Fitting a minibinder to a bacterial beta-N-acetylhexosaminidase

This site on a bacterial beta-N-acetylhexosaminidase posed a problem of mixed chemistry. Its largely helical surface set tryptophan, methionine and alanine among arginines and glutamates, so a partner had to cover nonpolar atoms without stranding the charges beside them.

Target sequence: MAGQMLLVGFKGQEPEDCAAVLEDIRLRHLGGVILFTRDAREPAAPRNIRDAAQLGRLTSALRAAADIPLLVGVDQEGGKVARLGPANGFPAFPSAEDLGRGTPEATRKSARRLGRMLHAAGINLDFAPVLDVNVYPDSPAIGRLGRAFSADPERVAAHGAAFAQGLNAAGVAAAFKHFPGHGSARADSHQGVTDISETWGEAELAPYEVALRGAGAHMVMVGHVFHRGLDPVFPATLSPAVIEGLLRRRLGYDGVVITDDLQMRAIADHYSFEEVVLRAVEAGADILLFGNNLDYDPGIVSRAQAVLVGAVREGRLPRARLETSWRRIMGLKAEMARAEEAEEKAEAVHP

The starting design was an 85-residue minibinder that faced the site with four strands: FRFSSSSSRFSKINFQDHELYAYFDDESGRLYVIFYNPRTDRARFLRFRIRGGPAARARAEALLEEMRLRNLSEEEAEELLRRAA

Co-folded model of the target and the binder:
């Protein structure tokens, strides 16, 4: 059960370079992987993506190793945030900001084309759409990069729902991010934790209120933001008040919750690895994301699994808590299998 | 046996040395089954198309009840579901 709650980055472009992650899939039942084009610490060093033929061999081998369908995820927002692009022989796609100037229907069509590209490459999860509202256009993380559809929460809601529908129509699961809203974040290079206590407003929840009512294969990614009014102690990723209180109880969301990359300095500089794993699960996260791109550890799955198993054995964490997340993840994987079958039938009729 | 109406979708069945999780998707007419062994942490994720049109959900429930009442092995249960597909 614990392995399904983990989604990690790895090194390698060919199956023969991926012995560690293949072992994690086969023996530890790793729930998912995240793909990168470049190493974050060594930008000249490649990670997982060179070209379409190579990527297809890699993803086919990873998925074939899994007894439970593997999540194969990528940050493919479009615009400046894309792992598959022209440098690797893939088409470019418009940014969320560009899409937000048009109609939601045009966004749905663009996202379907994007999803077809991902599906053909063996990718079944896109960490998109961004539902952050462009509250602060100069935000270094969001607005300045064109990652938000609009400054209008209702337009973000409409375009975000359409984007997810487009991905799902192509057999790709969506991830709405970064709950409860990252669009008001300022540049603060001193702390790593993004404090939104004075800048975030409840209007930033409106995209989630709309998007989460939609059918389809999706999850919610919780951001590494701190809001004193929501939780005076923990950032959202580690906060039961944000995840269990705000997202699940108030917004009625009973689906999969994934963390943002737990190796980001916003978290890693303030908490030990063991604290991060346990607190994220206790807060209500179902999937723990480790990019493994900032600080590579080939043993990260074994370490995280040992923390969870140890906590259950010691009575700190009830086994039922792991089972709850496992059942949510299996439900998502069943929905994704249905969506993938529908896309494969559609491609056979209309190549 | 009856499929849960809960939002978690999968219903749990304990019998002998393993746990079974089942979900029927009315839209696709498919039964999803997970055989989980808590001793080895191994799982098999399977899907079957259950014949019966409007009655397929009820037929799937009856098959799962038979598996539980007869305490079938994983192999026997898989064979039962395969024959019903």
């Amino acid at each position: 059960m614990a392995g399904q709650m983990l989604l990690v980055g790895f090194k390698g472009q060919e199956p023969e370079d991926c012995a560690a992650v293949l072992e994690d899939i086969r023996l530890r039942h790793l729930g998912g992987v995240i793909l990168f084009t470049r190493d974050a610490r060594e930008p000249a060093a490649p990670r997982n993506i060179r070209d379409a033929a190579q990527l297809g061999r890699l993803t086919s081998a990873l998925r074939a190793a899994a007894d439970i369908p593997l999540l194969v995820g990528v940050d493919q927002e479009g615009g400046k945030v894309a792992r598959l692009g022209p440098a690797n022989g893939f088409p470019a796609f418009p940014s969320a900001e560009d899409l937000g100037r048009g109609t939601p229907e045009a966004t749905r069509k663009s996202a379907r084309r994007l999803g077809r590209m991902l599906h053909a490459a063996g990718i079944n999860l896109d960490f998109a759409p961004v539902l952050d509202v462009n509250v602060y256009p100069d935000s270094p993380a969001i607005g300045r990069l064109g990652r938000a559809f609009s400054a209008d929460p209702e337009r973000v809601a409409a375009h975000g729902a359409a984007f997810a529908q487009g991905l799902n129509a192509a057999g790709v699961a969506a991830a709405f991010k970064h709950f409860p809203g990252h669009g008001s974040a300022r540049a603060d290079s001193h702390q790593g934790v993004t404090d939104i206590s004075e800048t975030w407003g409840e209007a930033e929840l409106a995209p989630y209120e709309v998007a989460l009512r939609g059918a389809g294969a999706h999850m919610v990614m919780v951001g590494h933001v701190f809001h004193r009014g929501l939780d005076p102690v923990f950032p959202a990723t580690l906060s039961p008040a944000v995840i269990e209180g705000l997202l699940r109880r108030r917004l009625g969301y009973d689906g999969v919750v994934i963390t943002d990359d737990l190796q980001m300095r916003a978290i890693a500089d303030h908490y030990s690895f063991e604290e991060v794993v346990l607190r994220a699960v206790e807060a209500g996260a179902d999937i723990l994301l480790f990019g493994n791109n900032l600080d590579y550890d080939p043993g990260i799955v074994s370490r995280a699994q040992a923390v969870l198993v140890g906590a259950v054995r010691e009575g700190r964490l009830p086994r039922a808590r792991l089972e709850t997340s496992w059942r949510r993840i299996m439900g998502l994987k069943a929905e994704m299998a249905r969506a993938e079958e529908a896309e494969e039938k559609a491609e056979a009729v209309h190549p | 046996f009856r499929f849960s109406s809960s939002s978690s979708r999968f219903s749990k069945i304990n019998f002998q040395d393993h746990e079974l999780y089942a979900y029927f998707d009315d839209e696709s007419g498919r039964l999803y089954v997970i055989f989980y062994n808590p001793r080895t942490d191994r799982a098999r994720f399977l899907r079957f198309r259950i014949r019966g049109g409007p009655a397929a959900r009820a037929r799937a429930e009856a098959l799962l009840e038979e598996m539980r009442l007869r305490n079938l092995s994983e192999e026997e249960a898989e064979e039962l579901l395969r024959r019903a597909a």

All structures and outcomes here were predicted by computation, and none was measured. Each mutant was built from the best design so far, called the parent, and compared with it. Replacements were always made in the binder.

1. F10E+R42E. Phe10 had rested on target Met330, Gly331 and Ala334, and Arg42 on target His29. When these replacements entered the parent, predicted binding declined sharply. No reliable pose emerged, possibly because a carboxylate suited that nonpolar patch poorly, though the charge reversal could also have mattered.

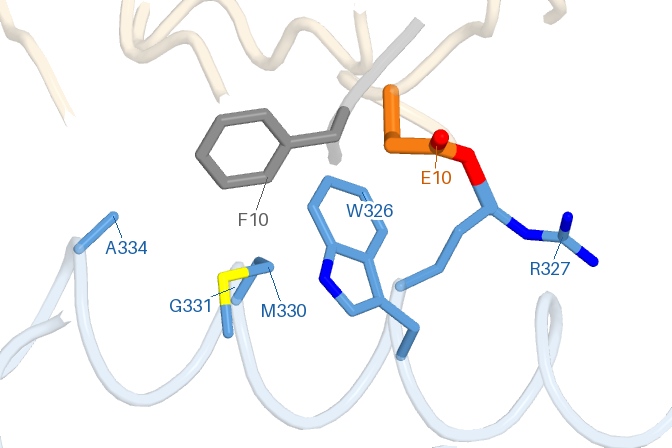
F10E, with the old side chain gray, the new one orange, and target residues including Met330, Gly331 and Ala334 blue. Throughout, dashed lines are the polar contacts of just the one model drawn; the text follows the consensus of the predictions, so the two can differ.

2. F10D+D41E+F45Y. Phe10 had covered that same patch, Asp41 had hydrogen-bonded to target Met1 and His29, and Phe45 had touched target Ile68, Pro69, Met330, Lys333 and Ala334. The expected effect on affinity was detrimental. Again the binder could not be placed with confidence, and an acid at position 10 was the shared suspect.

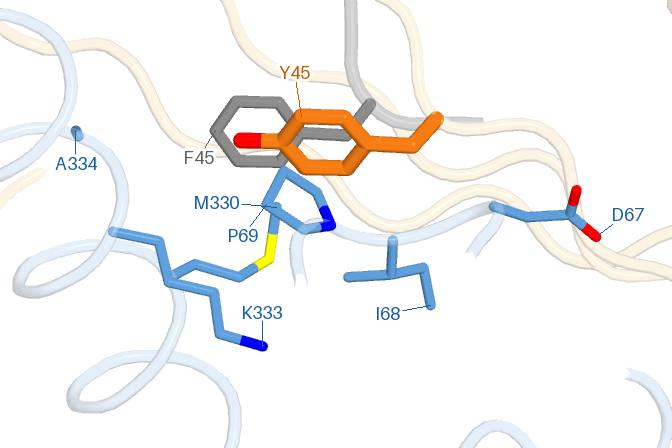
F45Y beside target Ile68, Pro69, Met330 and Lys333.

3. S7V+Q16N. Neither loop residue had held a lasting target contact. The mutant was predicted to bind about as well as the parent and was not kept. Val7 reached target Asp254, apparently to little benefit, while Asn16 stayed unengaged.

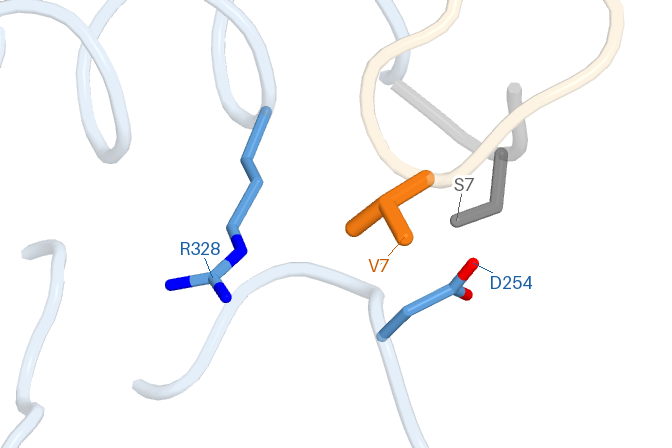
S7V near target Asp254 and Arg328.

4. Y21W+Y23F+I34V. Tyr21 had lain against target Met1, Glu323, Trp326 and Arg327, hydrogen-bonding to Glu323. Tyr23 had touched target Ala334, and Ile34 target Trp326 and Met330. With these replacements, modelled binding improved, and the mutant became the parent. All three positions kept their neighbors, although the hydrogen bond disappeared. A broader ring, one less hydroxyl and a smaller aliphatic group may together have fitted the helix better.

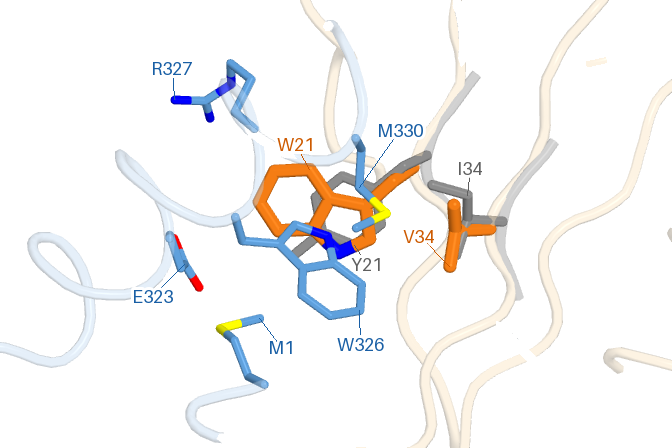
Y21W+I34V with target Met1, Glu323, Trp326, Arg327 and Met330.

5. S7V+R9F. Ser7 had lacked a steady partner, while Arg9 in this parent had touched target Arg327 and formed a salt bridge with target Asp254. The pair made a better predicted binder and was carried forward. The pose shifted: Val7 met target Ala334, Glu335 and Arg338, its backbone hydrogen-bonding to Glu335, and Phe9 lay on Arg327. Binder Phe23 gained Arg327 and took over target Met330 and Gly331 from binder Phe10. Since S7V had done little earlier, any benefit from it probably depended on its new surroundings.

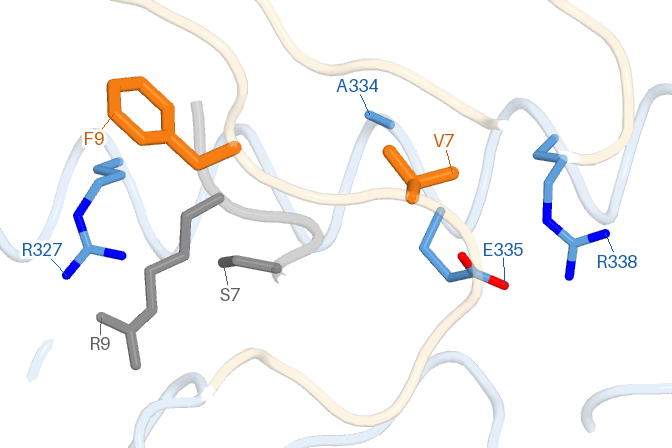
S7V+R9F with target Arg327, Ala334, Glu335 and Arg338, the old binder laid onto the new pose.

6. F3V+Y32H. Phe3 had made no stable contact, whereas Tyr32 had spanned target Ala334, Ala337 and Arg338. The computed effect on affinity was strongly detrimental. Val3 gained packing and a backbone hydrogen bond with target Ala215, but His32 kept only Ala334, and binder Val7 lost its hydrogen bond. Thinner coverage of the helix may have outweighed the new loop contact.

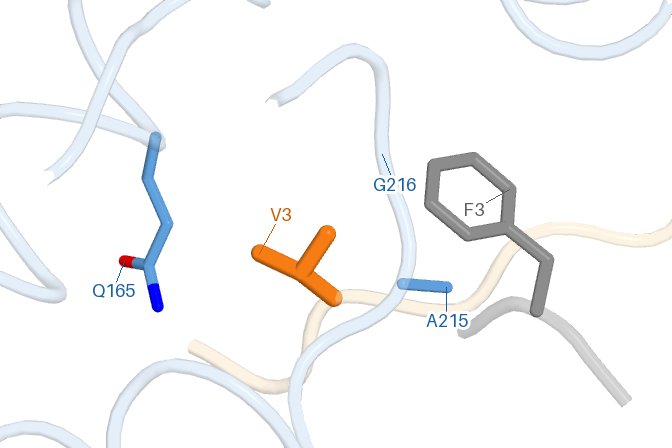
F3V near target Gln165, Ala215 and Gly216, the old binder laid onto the new pose.

7. E19R+R47A. Glu19 had formed a salt bridge with target Arg319, despite lying near target Glu323, and Arg47 another with target Glu341. This was a far worse binder in the prediction, with no dependable pose. Removing both charge pairs and setting arginine opposite arginine was the likely cause.

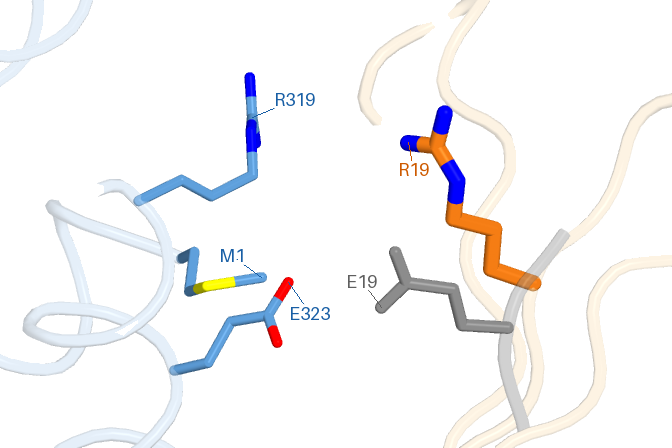
E19R beside target Met1, Arg319 and Glu323.

8. S11A+E74A. Neither Ser11, in the first strand, nor Glu74, in the second helix, had steadily touched the target. When both became alanine, predicted binding improved, giving a new parent. The alanines made no contacts either, and binder Phe45 lost target Ile68, so the interface did not explain the gain.

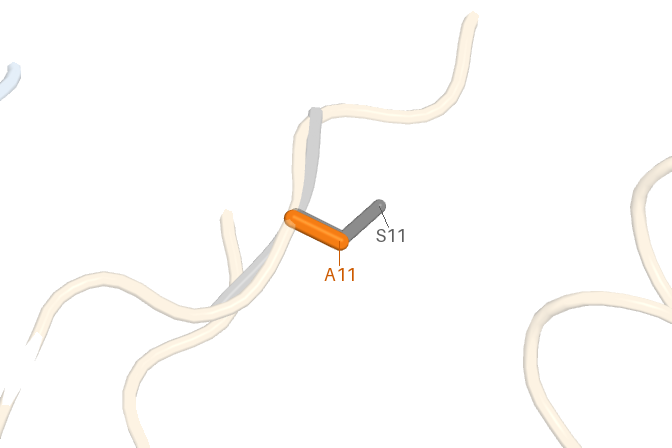
S11A, with no target residue close enough to draw.

9. F1M+F9R+F23Y. Phe1 had touched target Gln165, Phe9 target Arg327, and Phe23 target Arg327, Met330, Gly331 and Ala334. The expected effect on affinity was severely detrimental. In a shifted pose, the binder's Met1 and Arg9 found no steady partners, and Tyr23 retained only Ala334. The hydroxyl may have been costly to bury, and Arg9 may have been repelled by Arg327.

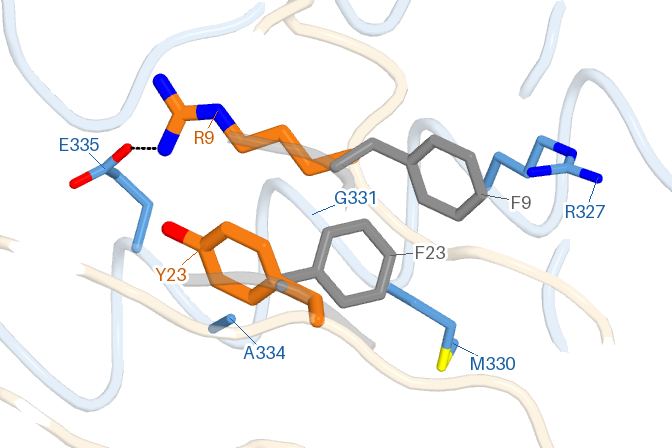
F23Y+F9R with target Arg327, Met330, Gly331 and Ala334.

10. V7N+D25Q. Val7 had sat against target Ala334, Glu335 and Arg338, and Asp25 had formed a salt bridge with that arginine. The result was a worse predicted binder. Asn7 lost its hold, while Gln25 still touched Arg338 but could not pair with its charge. Either loss could have contributed.

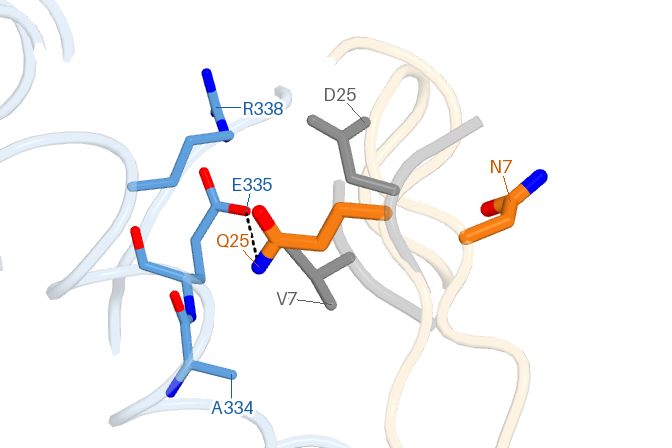
D25Q+V7N beside target Ala334, Glu335 and Arg338.

11. V7S+F23Y+G29N. Val7 and Phe23 had covered the target helix from Arg327 to Arg338, while Gly29 had no regular partner. Once these replacements were introduced, modelled binding fell steeply. The binder shifted, Ser7 and Asn29 made no lasting contact, and binder Phe9, Trp21 and Tyr23 all lost target Arg327. Added polarity at positions 7 and 23 probably disfavored the parent's pose.

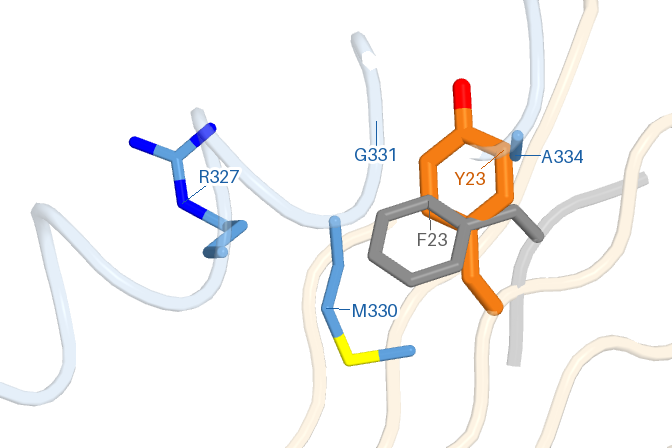
F23Y near target Arg327, Met330, Gly331 and Ala334.

12. F15A+F35I+M67I. Phe15 and Phe35, in strands, and Met67, in the first helix, had made no steady target contact. The predicted effect on affinity was beneficial, and all three replacements were kept. None engaged the target, and binder Arg42 left target His29. The contacts offered no explanation, though packing within the binder might have changed.

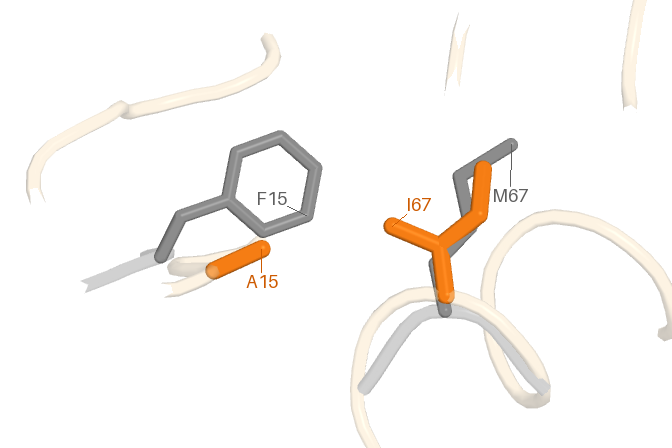
F15A+M67I, with no target residue close enough to draw.

13. S6R+E19D+F23Q. Ser6 had only grazed target Ala215 and Glu335, Glu19 had paired with target Arg319, and Phe23 had covered the patch around target Gly331. The mutant was computed to be a much worse binder, and its placement was uncertain. Glutamine probably stood in poorly for the ring, and the shorter aspartate may have struggled to reach Arg319.

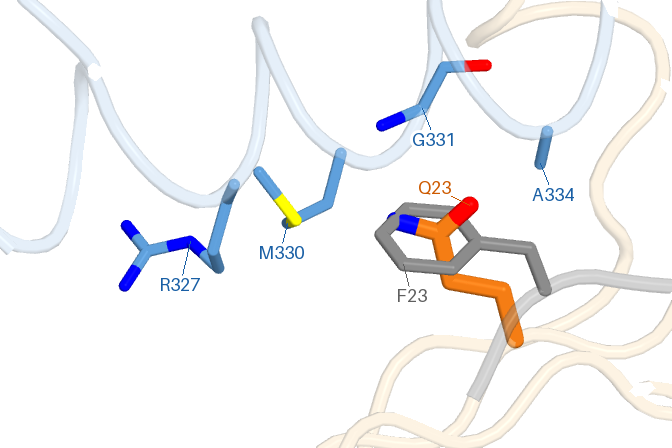
F23Q beside target Arg327, Met330, Gly331 and Ala334.

14. Q16N+N37D. Neither Gln16 nor Asn37 had consistently met the target. When both were replaced, predicted binding held steady, and the parent stayed. The new residues were equally unengaged. Binder Trp21 picked up target Met1, and binder Ala43 target Trp326, seemingly without much consequence.

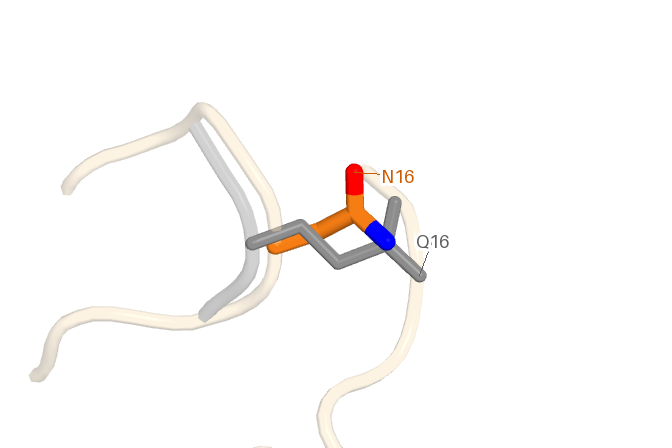
Q16N, with no target residue close enough to draw.

15. F3V+W21K+D25N. Phe3 had no settled partner, Trp21 had lain across target Glu323, Trp326 and Arg327, and Asp25 had paired with target Arg338. The modelled effect on affinity was heavily detrimental, and no trustworthy pose remained. Losing both a broad ring and a salt bridge was a plausible cause, although F3V could not be excluded.

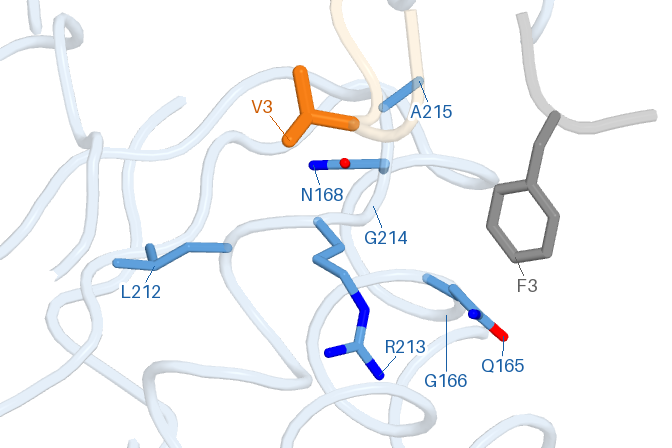
F3V near target Gln165, Arg213 and Ala215, the mutant laid onto the parent's pose.

16. R30E+Y32M+F45Y. Arg30 had paired with target Glu341, Tyr32 had covered target Ala334, Ala337 and Arg338, and Phe45 had touched target Ile68, Pro69, Lys333 and Ala334. These replacements gave a far worse predicted binder. Glu30 faced a like charge, Met32 kept only Ala334, and Tyr45 only Ile68 and Pro69. Repulsion and reduced packing probably acted together.

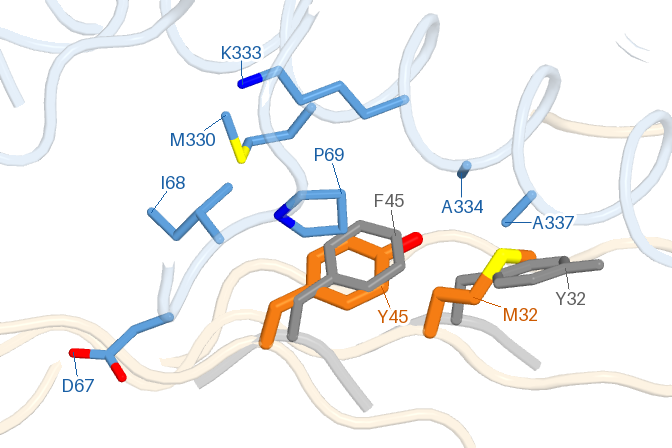
F45Y+Y32M with target Ile68, Pro69, Lys333, Ala334 and Ala337.

17. S5G+N14V. The backbone of Ser5 had hydrogen-bonded to target Arg338, while Asn14 had no stable contact. With these replacements, expected binding was about unchanged, and neither was kept. Neither new residue held the target, but binder Ser6 formed a hydrogen bond to Arg338, perhaps compensating.

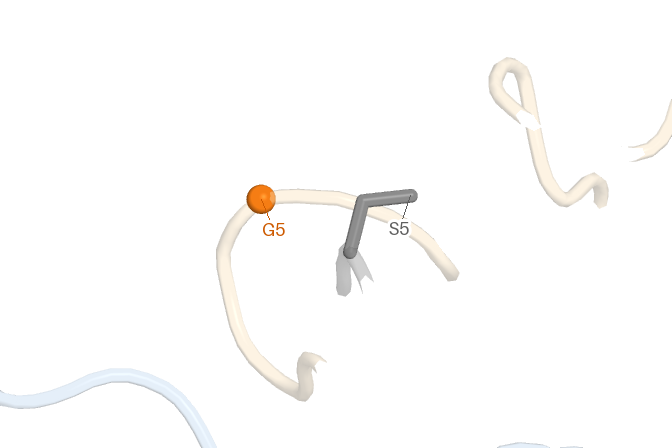
S5G, the old binder laid onto the new pose, with no target residue close enough to draw.

The best design was mutant 12, which carried S7V+R9F+S11A+F15A+Y21W+Y23F+I34V+F35I+M67I+E74A and was predicted to bind far better than the start, in a confidently modelled pose.

Final sequence: FRFSSSVSFFAKINAQDHELWAFFDDESGRLYVVIYNPRTDRARFLRFRIRGGPAARARAEALLEEIRLRNLSAEEAEELLRRAA

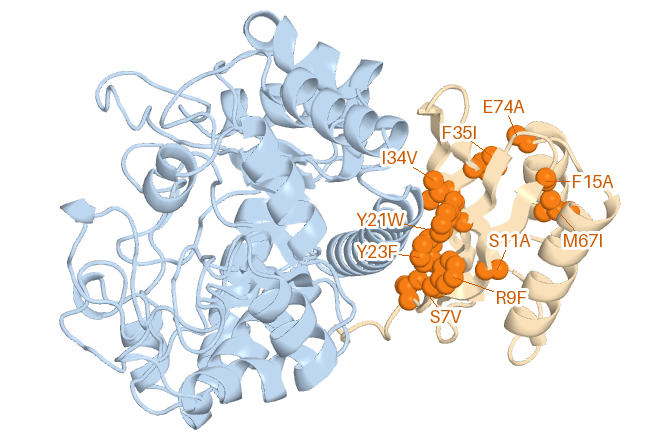
The final complex, with the target pale blue, the binder pale orange, and side chains that differ from the start as orange spheres.

The predictions favored a nonpolar, largely aromatic binder face along the target helix. Binder Trp21, Val34 and Tyr36 gathered around target Trp326, Phe9 lay on target Arg327, and Phe23 covered target Met330 and Gly331. Further along, binder Val7 and Tyr32 met target Ala334 and Arg338, while Phe45 linked the helix to target Ile68 and Pro69.

Around that face, the favored design matched charges: binder Glu19 with target Arg319, Lys12 with Glu323, Asp25 with Arg338, Arg30 with Glu341, and Arg42 with Asp67. Replacements outside the interface also improved predicted binding, for reasons the contacts did not reveal.

The predictions disfavored mutants with acids at binder position 10, polar residues in place of Val7, tyrosine or glutamine in place of Phe23, lysine at 21, smaller side chains at 32, tyrosine at 45, or broken salt bridges at 19, 25 and 30. Because every mutant combined replacements, each of these preferences remained an inference.